The surface this antibody covers on its target, an SRPBCC domain-containing protein from Amycolatopsis, is a stretch of arginine-rich strands bordered by loops. The light chain lies across the strands, the heavy chain meets a loop bearing aspartates and a histidine, and both touch a tryptophan on another loop.

Target sequence: MPYPPERLWAFLVSKEGAEIWLGPGAELPRERGAVYETANGTTGEIRSFHEGDRIRLTWRPKDWDHDSTMQVTVSGTGQKSTLRFHQEWLSGPEERAGQRAYWKDVTERVVAALAER

Starting heavy and light variable domains: VH: EVQLQESGPSLVKPSQTLSLTCSVTGDSIRRNIWSWIRKFPGNKLEYMGYITGEGDTYYHPSLKSRISITRDTSKNQHYLQLSSVTTEDTATYYCANLHRGYWGEGTLVTVSA VL: DIVLTQSPATLSVTPGDSVSLSCRASQSIYEDLHWYQQKSHESPRLLIKYASVLMSGIPSRFSGSGSGTDFTLSINSVETEDFGMYFCQQDVTPPVTFGGGTKLEIK

This is the structural model for those sequences.
Amino acid sequence: MPYPPERLWAFLVSKEGAEIWLGPGAELPRERGAVYETANGTTGEIRSFHEGDRIRLTWRPKDWDHDSTMQVTVSGTGQKSTLRFHQEWLSGPEERAGQRAYWKDVTERVVAALAER
Amino acid sequence: EVQLQESGPSLVKPSQTLSLTCSVTGDSIRRNIWSWIRKFPGNKLEYMGYITGEGDTYYHPSLKSRISITRDTSKNQHYLQLSSVTTEDTATYYCANLHRGYWGEGTLVTVSA
Amino acid sequence: DIVLTQSPATLSVTPGDSVSLSCRASQSIYEDLHWYQQKSHESPRLLIKYASVLMSGIPSRFSGSGSGTDFTLSINSVETEDFGMYFCQQDVTPPVTFGGGTKLEIK
Repeated sequence: MPYPPERLWAFLVSKEGAEIWLGPGAELPRERGAVYETANGTTGEIRSFHEGDRIRLTWRPKDWDHDSTMQVTVSGTGQKSTLRFHQEWLSGPEERAGQRAYWKDVTERVVAALAER
Repeated sequence: EVQLQESGPSLVKPSQTLSLTCSVTGDSIRRNIWSWIRKFPGNKLEYMGYITGEGDTYYHPSLKSRISITRDTSKNQHYLQLSSVTTEDTATYYCANLHRGYWGEGTLVTVSA
Repeated sequence: DIVLTQSPATLSVTPGDSVSLSCRASQSIYEDLHWYQQKSHESPRLLIKYASVLMSGIPSRFSGSGSGTDFTLSINSVETEDFGMYFCQQDVTPPVTFGGGTKLEIK
């Protein structure tokens, strides 16, 4: 991404940014073990929170029969940054493909929102 | 309150199939990931595999030729089958929802001639 | 598979002592490390998740610390009900693995 990692991180943890990747109405907690729920029914808990670096959390959309784990990482230097979503404990190939498409869409929406700033 | 209970034969002969049932109350097995774990003599814990609410399975590679995990959602039960057992399969077997921290009471299965 | 190595294998202590149990991972598991207690004839009991989050109902004398590969479970002023086995467990990626355990026993 053509943005400093600090700017990308600040957006991701903001109210607006969290609503894009977690879901509508989301408030991103910072404490381990803190729970979250979005207006569209995604739930989870924070596993770790490292400011400016990475967040790990559990992730269960409304219609899922199980939890997964998700990691968001921001890296880079200068005017370039990388946003990475990594997910484990997915149930199979179809769910993995669906989540890959979901995070691609989230990434595009983050890029669009940052371009408007 | 979620409760898990293992049941099945406590004695199995070598070369037979070990078959265990996990009965779940207080939650539907159509939700969550349900695991089987065993504890050997000497207190070593081994993760065996899981089944999801949709019926998808994962088996530890060391067991995948011998293990089967299945379910019956109408009975709210999961099943473990381990074929071609030897005395090295003697262990206490647990079913669990590890993400939520729920474990069954465990059942000792002895493999002996 | 991620190997979890616990040390020491056995700790002999007197009630009132403070102790630390070690768990080391063969690769980074971030903070996805959980601690269990298992007493004789009982199922494992989850004490701490995410390296440091104390589960509801667990006494405050238990605490956890660490990140990456090196983790510690601490018990401040051991009580008689604390004797038993302690296991660490990771779930960062399949398969789940457990440490070999530390036995906490009365001196």

Numbering runs sequentially along each chain rather than following an antibody scheme. All structures and outcomes here are computed predictions, not measurements. Each design mutates the best one so far, the incumbent.

## Design 1: heavy Ile33

With heavy isoleucine 33 changed to alanine, the binder's predicted hold on the target is stronger. Isoleucine rests against target His66, whereas alanine only grazes it and Asp65. Heavy Thr52 now meets His66, and heavy Arg31 gains a backbone hydrogen bond to target Arg60, suggesting that trimming lets the neighbors settle in. This becomes the incumbent.

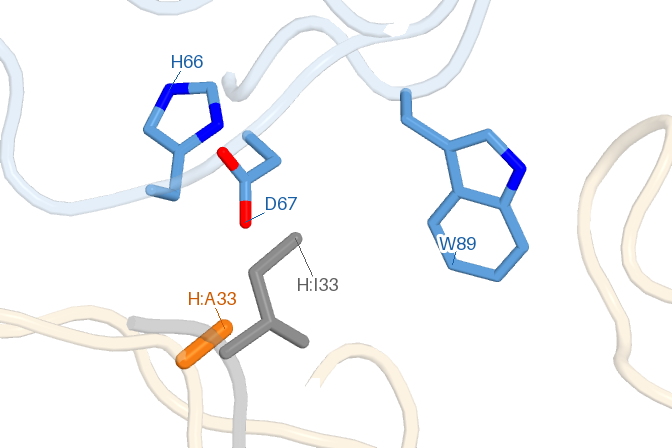
Heavy isoleucine 33 (gray) to alanine (orange), with target His66, Asp67 and Trp89 in blue. Throughout, dashed lines are the polar contacts of just the one model drawn; only those that persist from model to model count as bonds in the text.

## Design 2: light Tyr30

The light tyrosine 30 to leucine variant is a far weaker predicted binder than the incumbent. Tyrosine lies against target Arg54, Arg56 and Gln71; with leucine, no reliable binding arrangement emerges. Aromatic rings stack well against arginine, which may be what leucine lacks.

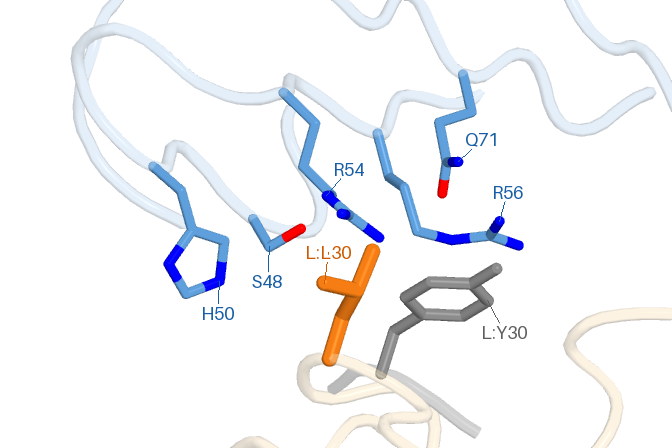
Light tyrosine 30 to leucine, near target Arg54, Arg56 and Gln71.

## Design 3: heavy Glu54

All told, the heavy glutamate 54 to leucine variant is predicted to bind about the same. It removes a negative charge beside target Asp65 while preserving the packing and backbone hydrogen bond there, and heavy Arg100 gains a salt bridge to target Asp67. These apparent gains leave the tie unexplained, and the incumbent stays.

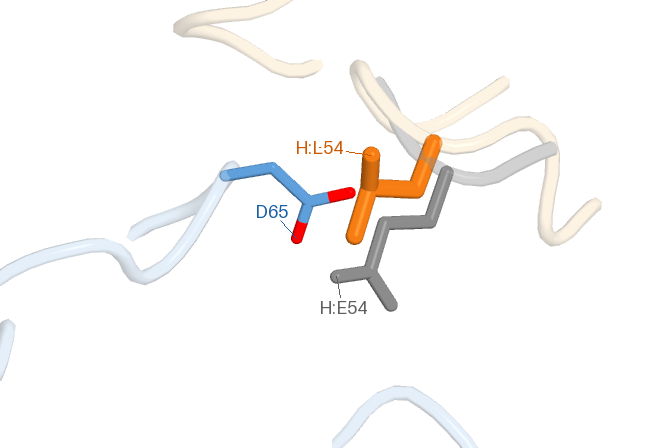
Heavy glutamate 54 to leucine, beside target Asp65.

## Design 4: heavy Asp56 and Leu98, light Thr93

Following heavy aspartate 56 to serine, heavy leucine 98 to phenylalanine and light threonine 93 to arginine, computed affinity turns out higher. Heavy 56 loses its hydrogen bond to target Ser91, and heavy 98 makes no lasting contact either way. Light Arg93 lacks threonine's hydrogen bond to target Glu88 but lays an opposite charge against it. Heavy Arg100 gains a salt bridge to target Asp67, while heavy Thr52 loses a hydrogen bond to target Asp65. No mutation can be credited alone, and all three carry forward.

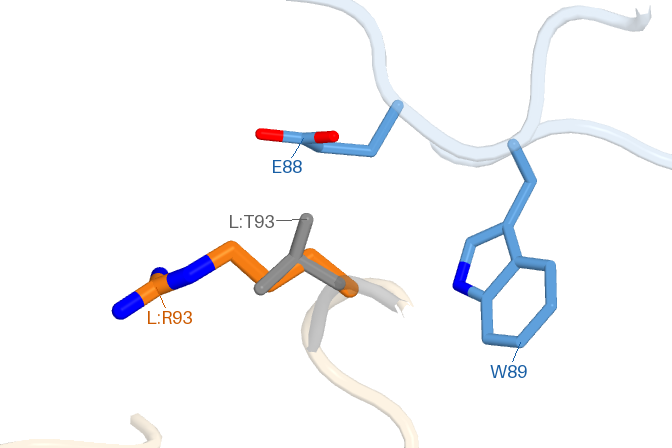
Light threonine 93 to arginine, with target Glu88 and Trp89.

## Design 5: heavy Tyr50 and Thr52, light Asp32

Given heavy tyrosine 50 to histidine, heavy threonine 52 to isoleucine and light aspartate 32 to phenylalanine, binding is expected to fall far short of the incumbent's. The original heavy residues touch target Trp89 and His66, and the aspartate forms salt bridges with target Arg47 and Arg56. The variant cannot be placed confidently; losing that charge pairing is one plausible cause.

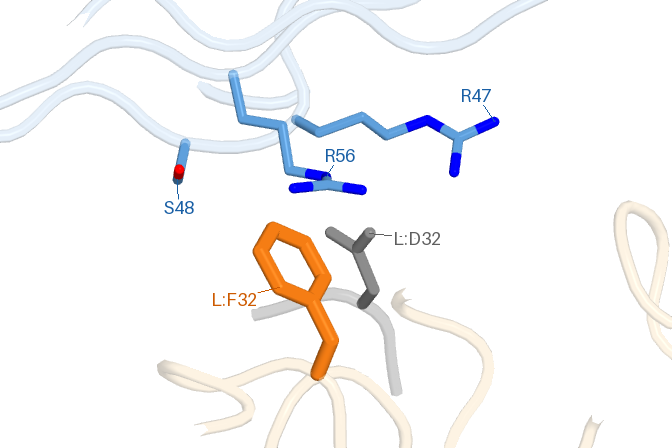
Light aspartate 32 to phenylalanine, near target Arg47, Ser48 and Arg56.

## Design 6: heavy Arg31 and Asn32, light Arg93

Heavy arginine 31 to alanine, heavy asparagine 32 to lysine, light arginine 93 to histidine: predicted affinity is sharply down. Heavy Ala31 keeps the backbone bond to target Arg60, but heavy Lys32 replaces a hydrogen bond to that arginine with a potentially repulsive charge. Heavy His99 and Arg100 lose contact with target Asp67. New hydrogen bonds, including light His93 to target Glu88, apparently cannot compensate.

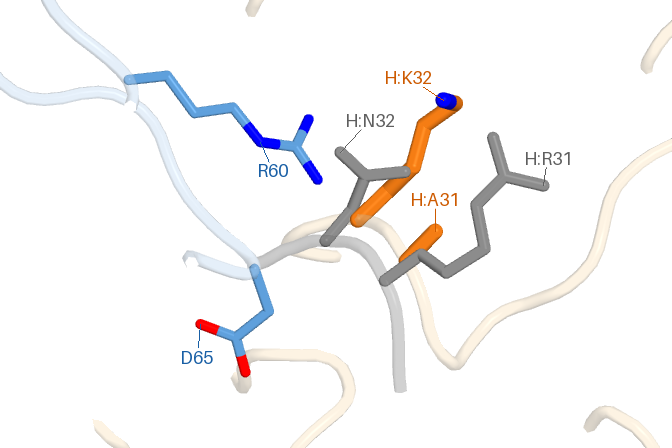
Heavy arginine 31 to alanine and asparagine 32 to lysine, with target Arg60 and Asp65.

## Design 7: heavy Thr52

With heavy threonine 52 to isoleucine alone, the modelled hold is weaker. Both side chains touch target His66. Heavy Asn32 gains a backbone bond to target Asp65, but heavy Arg31 loses its bond to target Arg60, and heavy Arg100 its salt bridge to target Asp67. The extra bulk may shift neighboring loops.

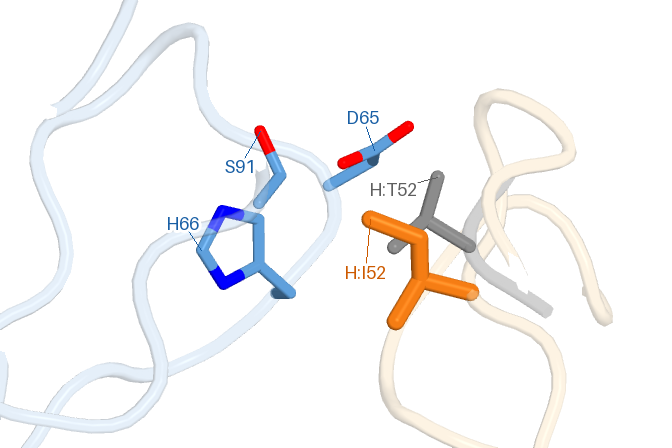
Heavy threonine 52 to isoleucine, near target Asp65, His66 and Ser91.

## Design 8: light Arg93

The light arginine 93 to tyrosine variant is a much weaker predicted binder than the incumbent. Arginine lies against target Glu88, while tyrosine yields no dependable complex. A rigid, neutral ring may suit this acidic spot less well than a flexible, positive chain.

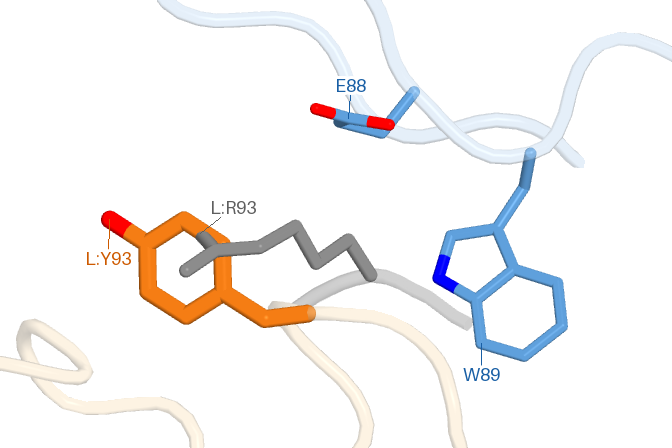
Light arginine 93 to tyrosine, overlaid on the incumbent's pose by target Glu88 and Trp89.

## Design 9: light Glu31, Ser52 and Val53

Taken together, light glutamate 31 to glutamine, serine 52 to arginine and valine 53 to tyrosine give far weaker predicted binding, with no trustworthy placement. The glutamate normally hydrogen-bonds to target Ser48 and His50 and pairs with Arg54; the serine and valine contact target Arg32. Removing an acid and adding a base probably suits this positive patch poorly, though the effects are not separated.

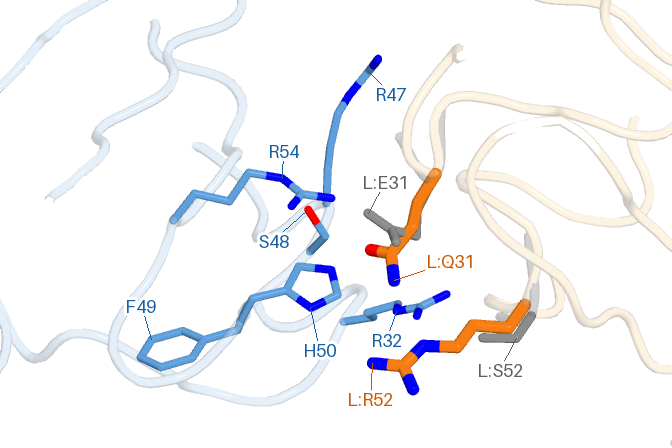
Light glutamate 31 to glutamine and serine 52 to arginine, overlaid on the incumbent's pose near target Arg32, Ser48, His50 and Arg54.

## Design 10: heavy Gly53, light Tyr30 and Tyr50

After heavy glycine 53 to valine, light tyrosine 30 to leucine and light tyrosine 50 to arginine, computed affinity is far lower and the geometry uncertain. In the incumbent, the glycine's backbone bonds to target Asp65, and light Tyr50 touches target Gly33 and Arg47 while hydrogen-bonding to Arg32 and Glu45. The leucine is already damaging alone, so the other mutations are hard to judge.

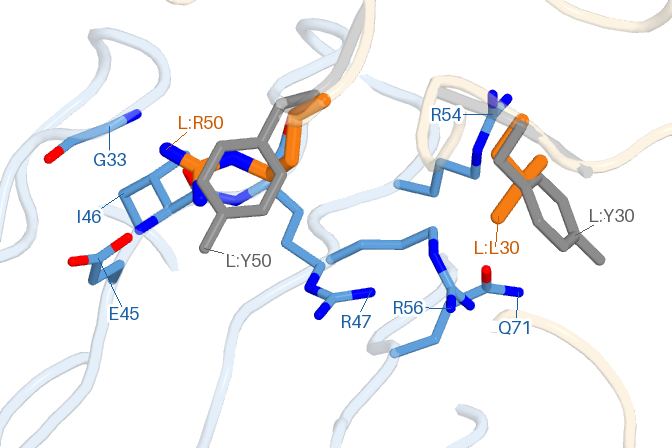
Light tyrosine 50 to arginine and tyrosine 30 to leucine, overlaid on the incumbent's pose near target Glu45, Arg47, Arg54 and Arg56.

## Design 11: heavy Arg31, light Asp91 and Val92

Given heavy arginine 31 to asparagine, light aspartate 91 to arginine and light valine 92 to leucine, expected binding trails the incumbent badly, with no convincing complex. Originally, heavy Arg31 bonds to target Arg60 through its backbone, light Val92 only brushes the surface, and light Asp91 pairs with target Arg47. Reversing that last charge is a likely contributor.

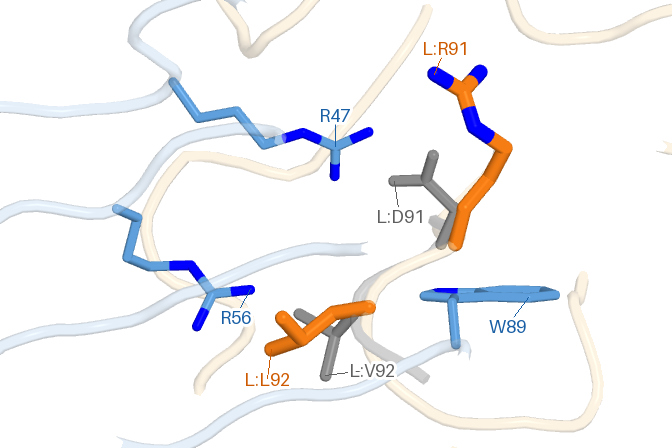
Light valine 92 to leucine and aspartate 91 to arginine, overlaid on the incumbent's pose near target Arg47, Arg56 and Trp89.

## Design 12: heavy Thr52

Heavy threonine 52 to arginine sends predicted affinity steeply down. Arginine still touches target His66 and also reaches Ser91 and the backbone of Trp89. However, heavy Arg31 loses its bond to target Arg60, and heavy His99 leaves target Asp67. As with isoleucine, a larger residue seems to unsettle its neighbors.

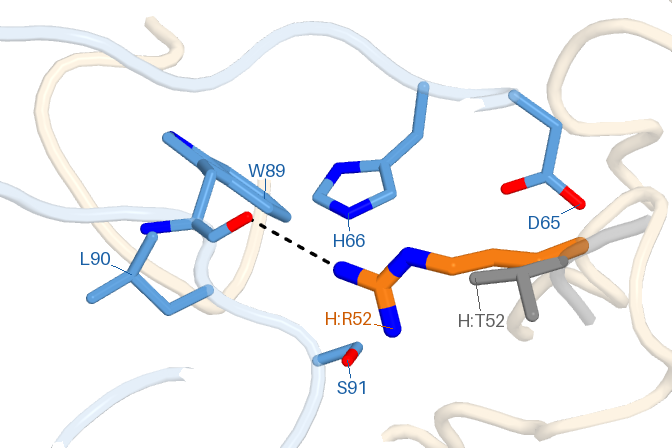
Heavy threonine 52 to arginine, among target His66, Trp89 and Ser91.

## Design 13: light Val96

With light valine 96 changed to alanine, the predicted hold is stronger. Alanine still meets target Trp89, and light Asp91 now packs there too, although heavy Glu54 and His99 lose packing against target Asp65 and Asp67, respectively. The smaller residue may let the tryptophan seat better. This becomes the incumbent.

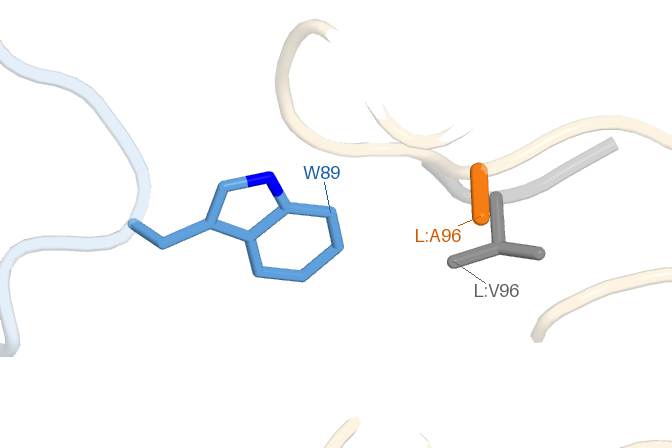
Light valine 96 to alanine, beside target Trp89.

## Design 14: heavy Arg100, light Asp32 and Arg93

Combining heavy arginine 100 to tyrosine, light aspartate 32 to glutamate and light arginine 93 to isoleucine makes a far weaker predicted binder, without a reliable orientation. The replaced arginines face target Asp67 and Glu88, while glutamate lengthens the acid paired with target Arg47 and Arg56. Lost charge, altered reach or both could be responsible.

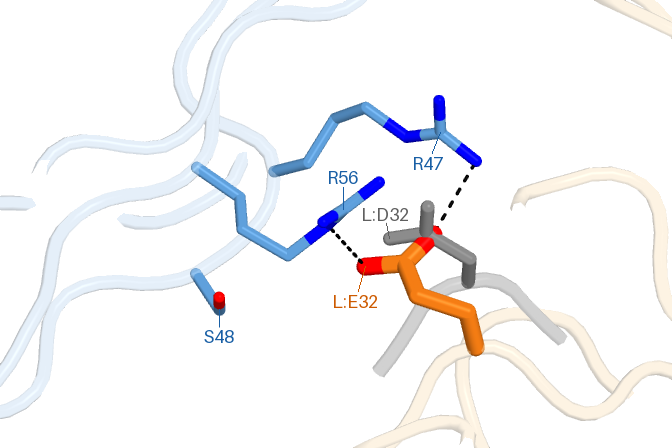
Light aspartate 32 to glutamate, near target Arg47, Ser48 and Arg56.

## Design 15: light Asp32

Overall, the light aspartate 32 to arginine variant is predicted to bind far more weakly. The salt bridges to target Arg47 and Arg56 vanish, and the antibody adopts a different pose, with the new arginine bonding to the backbone of target Val13 and Leu28. Repulsion probably disfavors the original site.

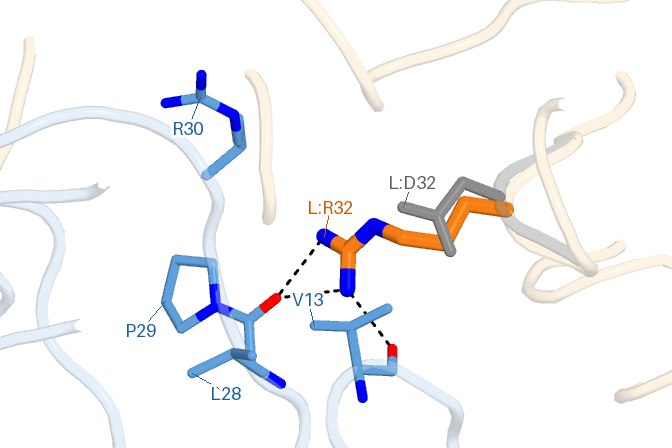
Light aspartate 32 to arginine, with the old binder overlaid on the new pose near target Val13 and Leu28.

## Design 16: light Pro94

Computed affinity following light proline 94 to alanine is essentially unchanged. Either residue rests against target Trp89, suggesting that the proline ring is dispensable. The incumbent stays.

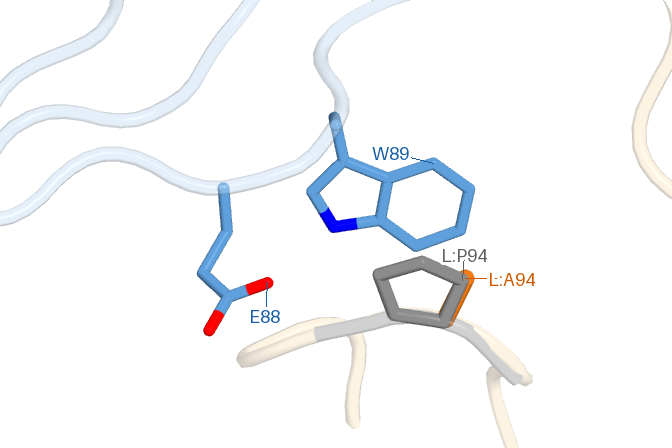
Light proline 94 to alanine, with target Glu88 and Trp89.

## Design 17: light Tyr30

Given light tyrosine 30 to lysine, binding is expected to fall well below the incumbent's, and no credible pose appears. Like leucine, lysine removes the ring lying against target Arg54, Arg56 and Gln71, and its positive charge may add repulsion.

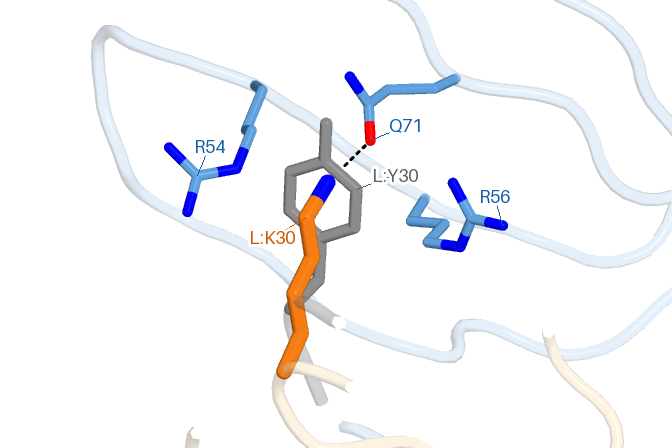
Light tyrosine 30 to lysine, near target Arg54, Arg56 and Gln71.

## What the predictions favor

Design 13 is the overall best, with a confidently modelled interface and far better predicted binding than the start. It carries heavy Ala33, Ser56 and Phe98, and light Arg93 and Ala96.

Final sequences: VH: EVQLQESGPSLVKPSQTLSLTCSVTGDSIRRNAWSWIRKFPGNKLEYMGYITGEGSTYYHPSLKSRISITRDTSKNQHYLQLSSVTTEDTATYYCANFHRGYWGEGTLVTVSA VL: DIVLTQSPATLSVTPGDSVSLSCRASQSIYEDLHWYQQKSHESPRLLIKYASVLMSGIPSRFSGSGSGTDFTLSINSVETEDFGMYFCQQDVRPPATFGGGTKLEIK

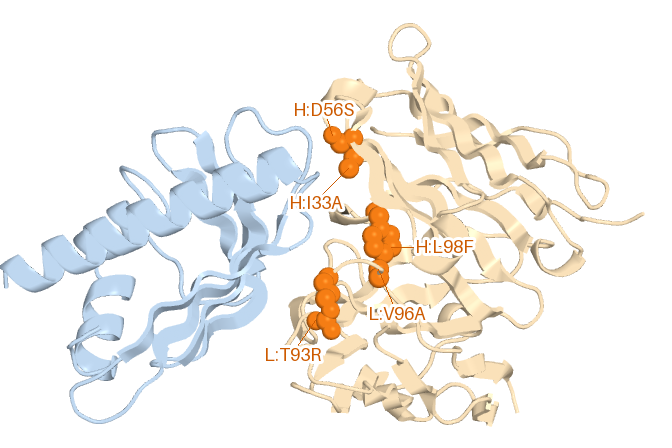
The final complex, with the target pale blue, the binder pale orange and the changed side chains as orange spheres.

Against the target's arginine-rich strands, the predictions favor acids and aromatic rings: light Glu31, Asp32 and Asp91 for salt bridges, and light Tyr30 and Tyr50 for packing. Single mutations support light Tyr30 and Asp32 directly; the others rest on contacts and combined changes.

Around the target's loops, they favor compact side chains: heavy Ala33 and Thr52 by target His66, and light Ala96 by target Trp89. That tryptophan also meets heavy Tyr47, Tyr50 and His99, and accepts proline or alanine at light 94. Light Arg93 and heavy Arg100 offer positive charges to target Glu88 and Asp67.

The changes to avoid are new positive charges facing the target's arginines, loss of the ring at light 30, tyrosine at light 93, and added bulk at heavy 52, even when it brings new contacts.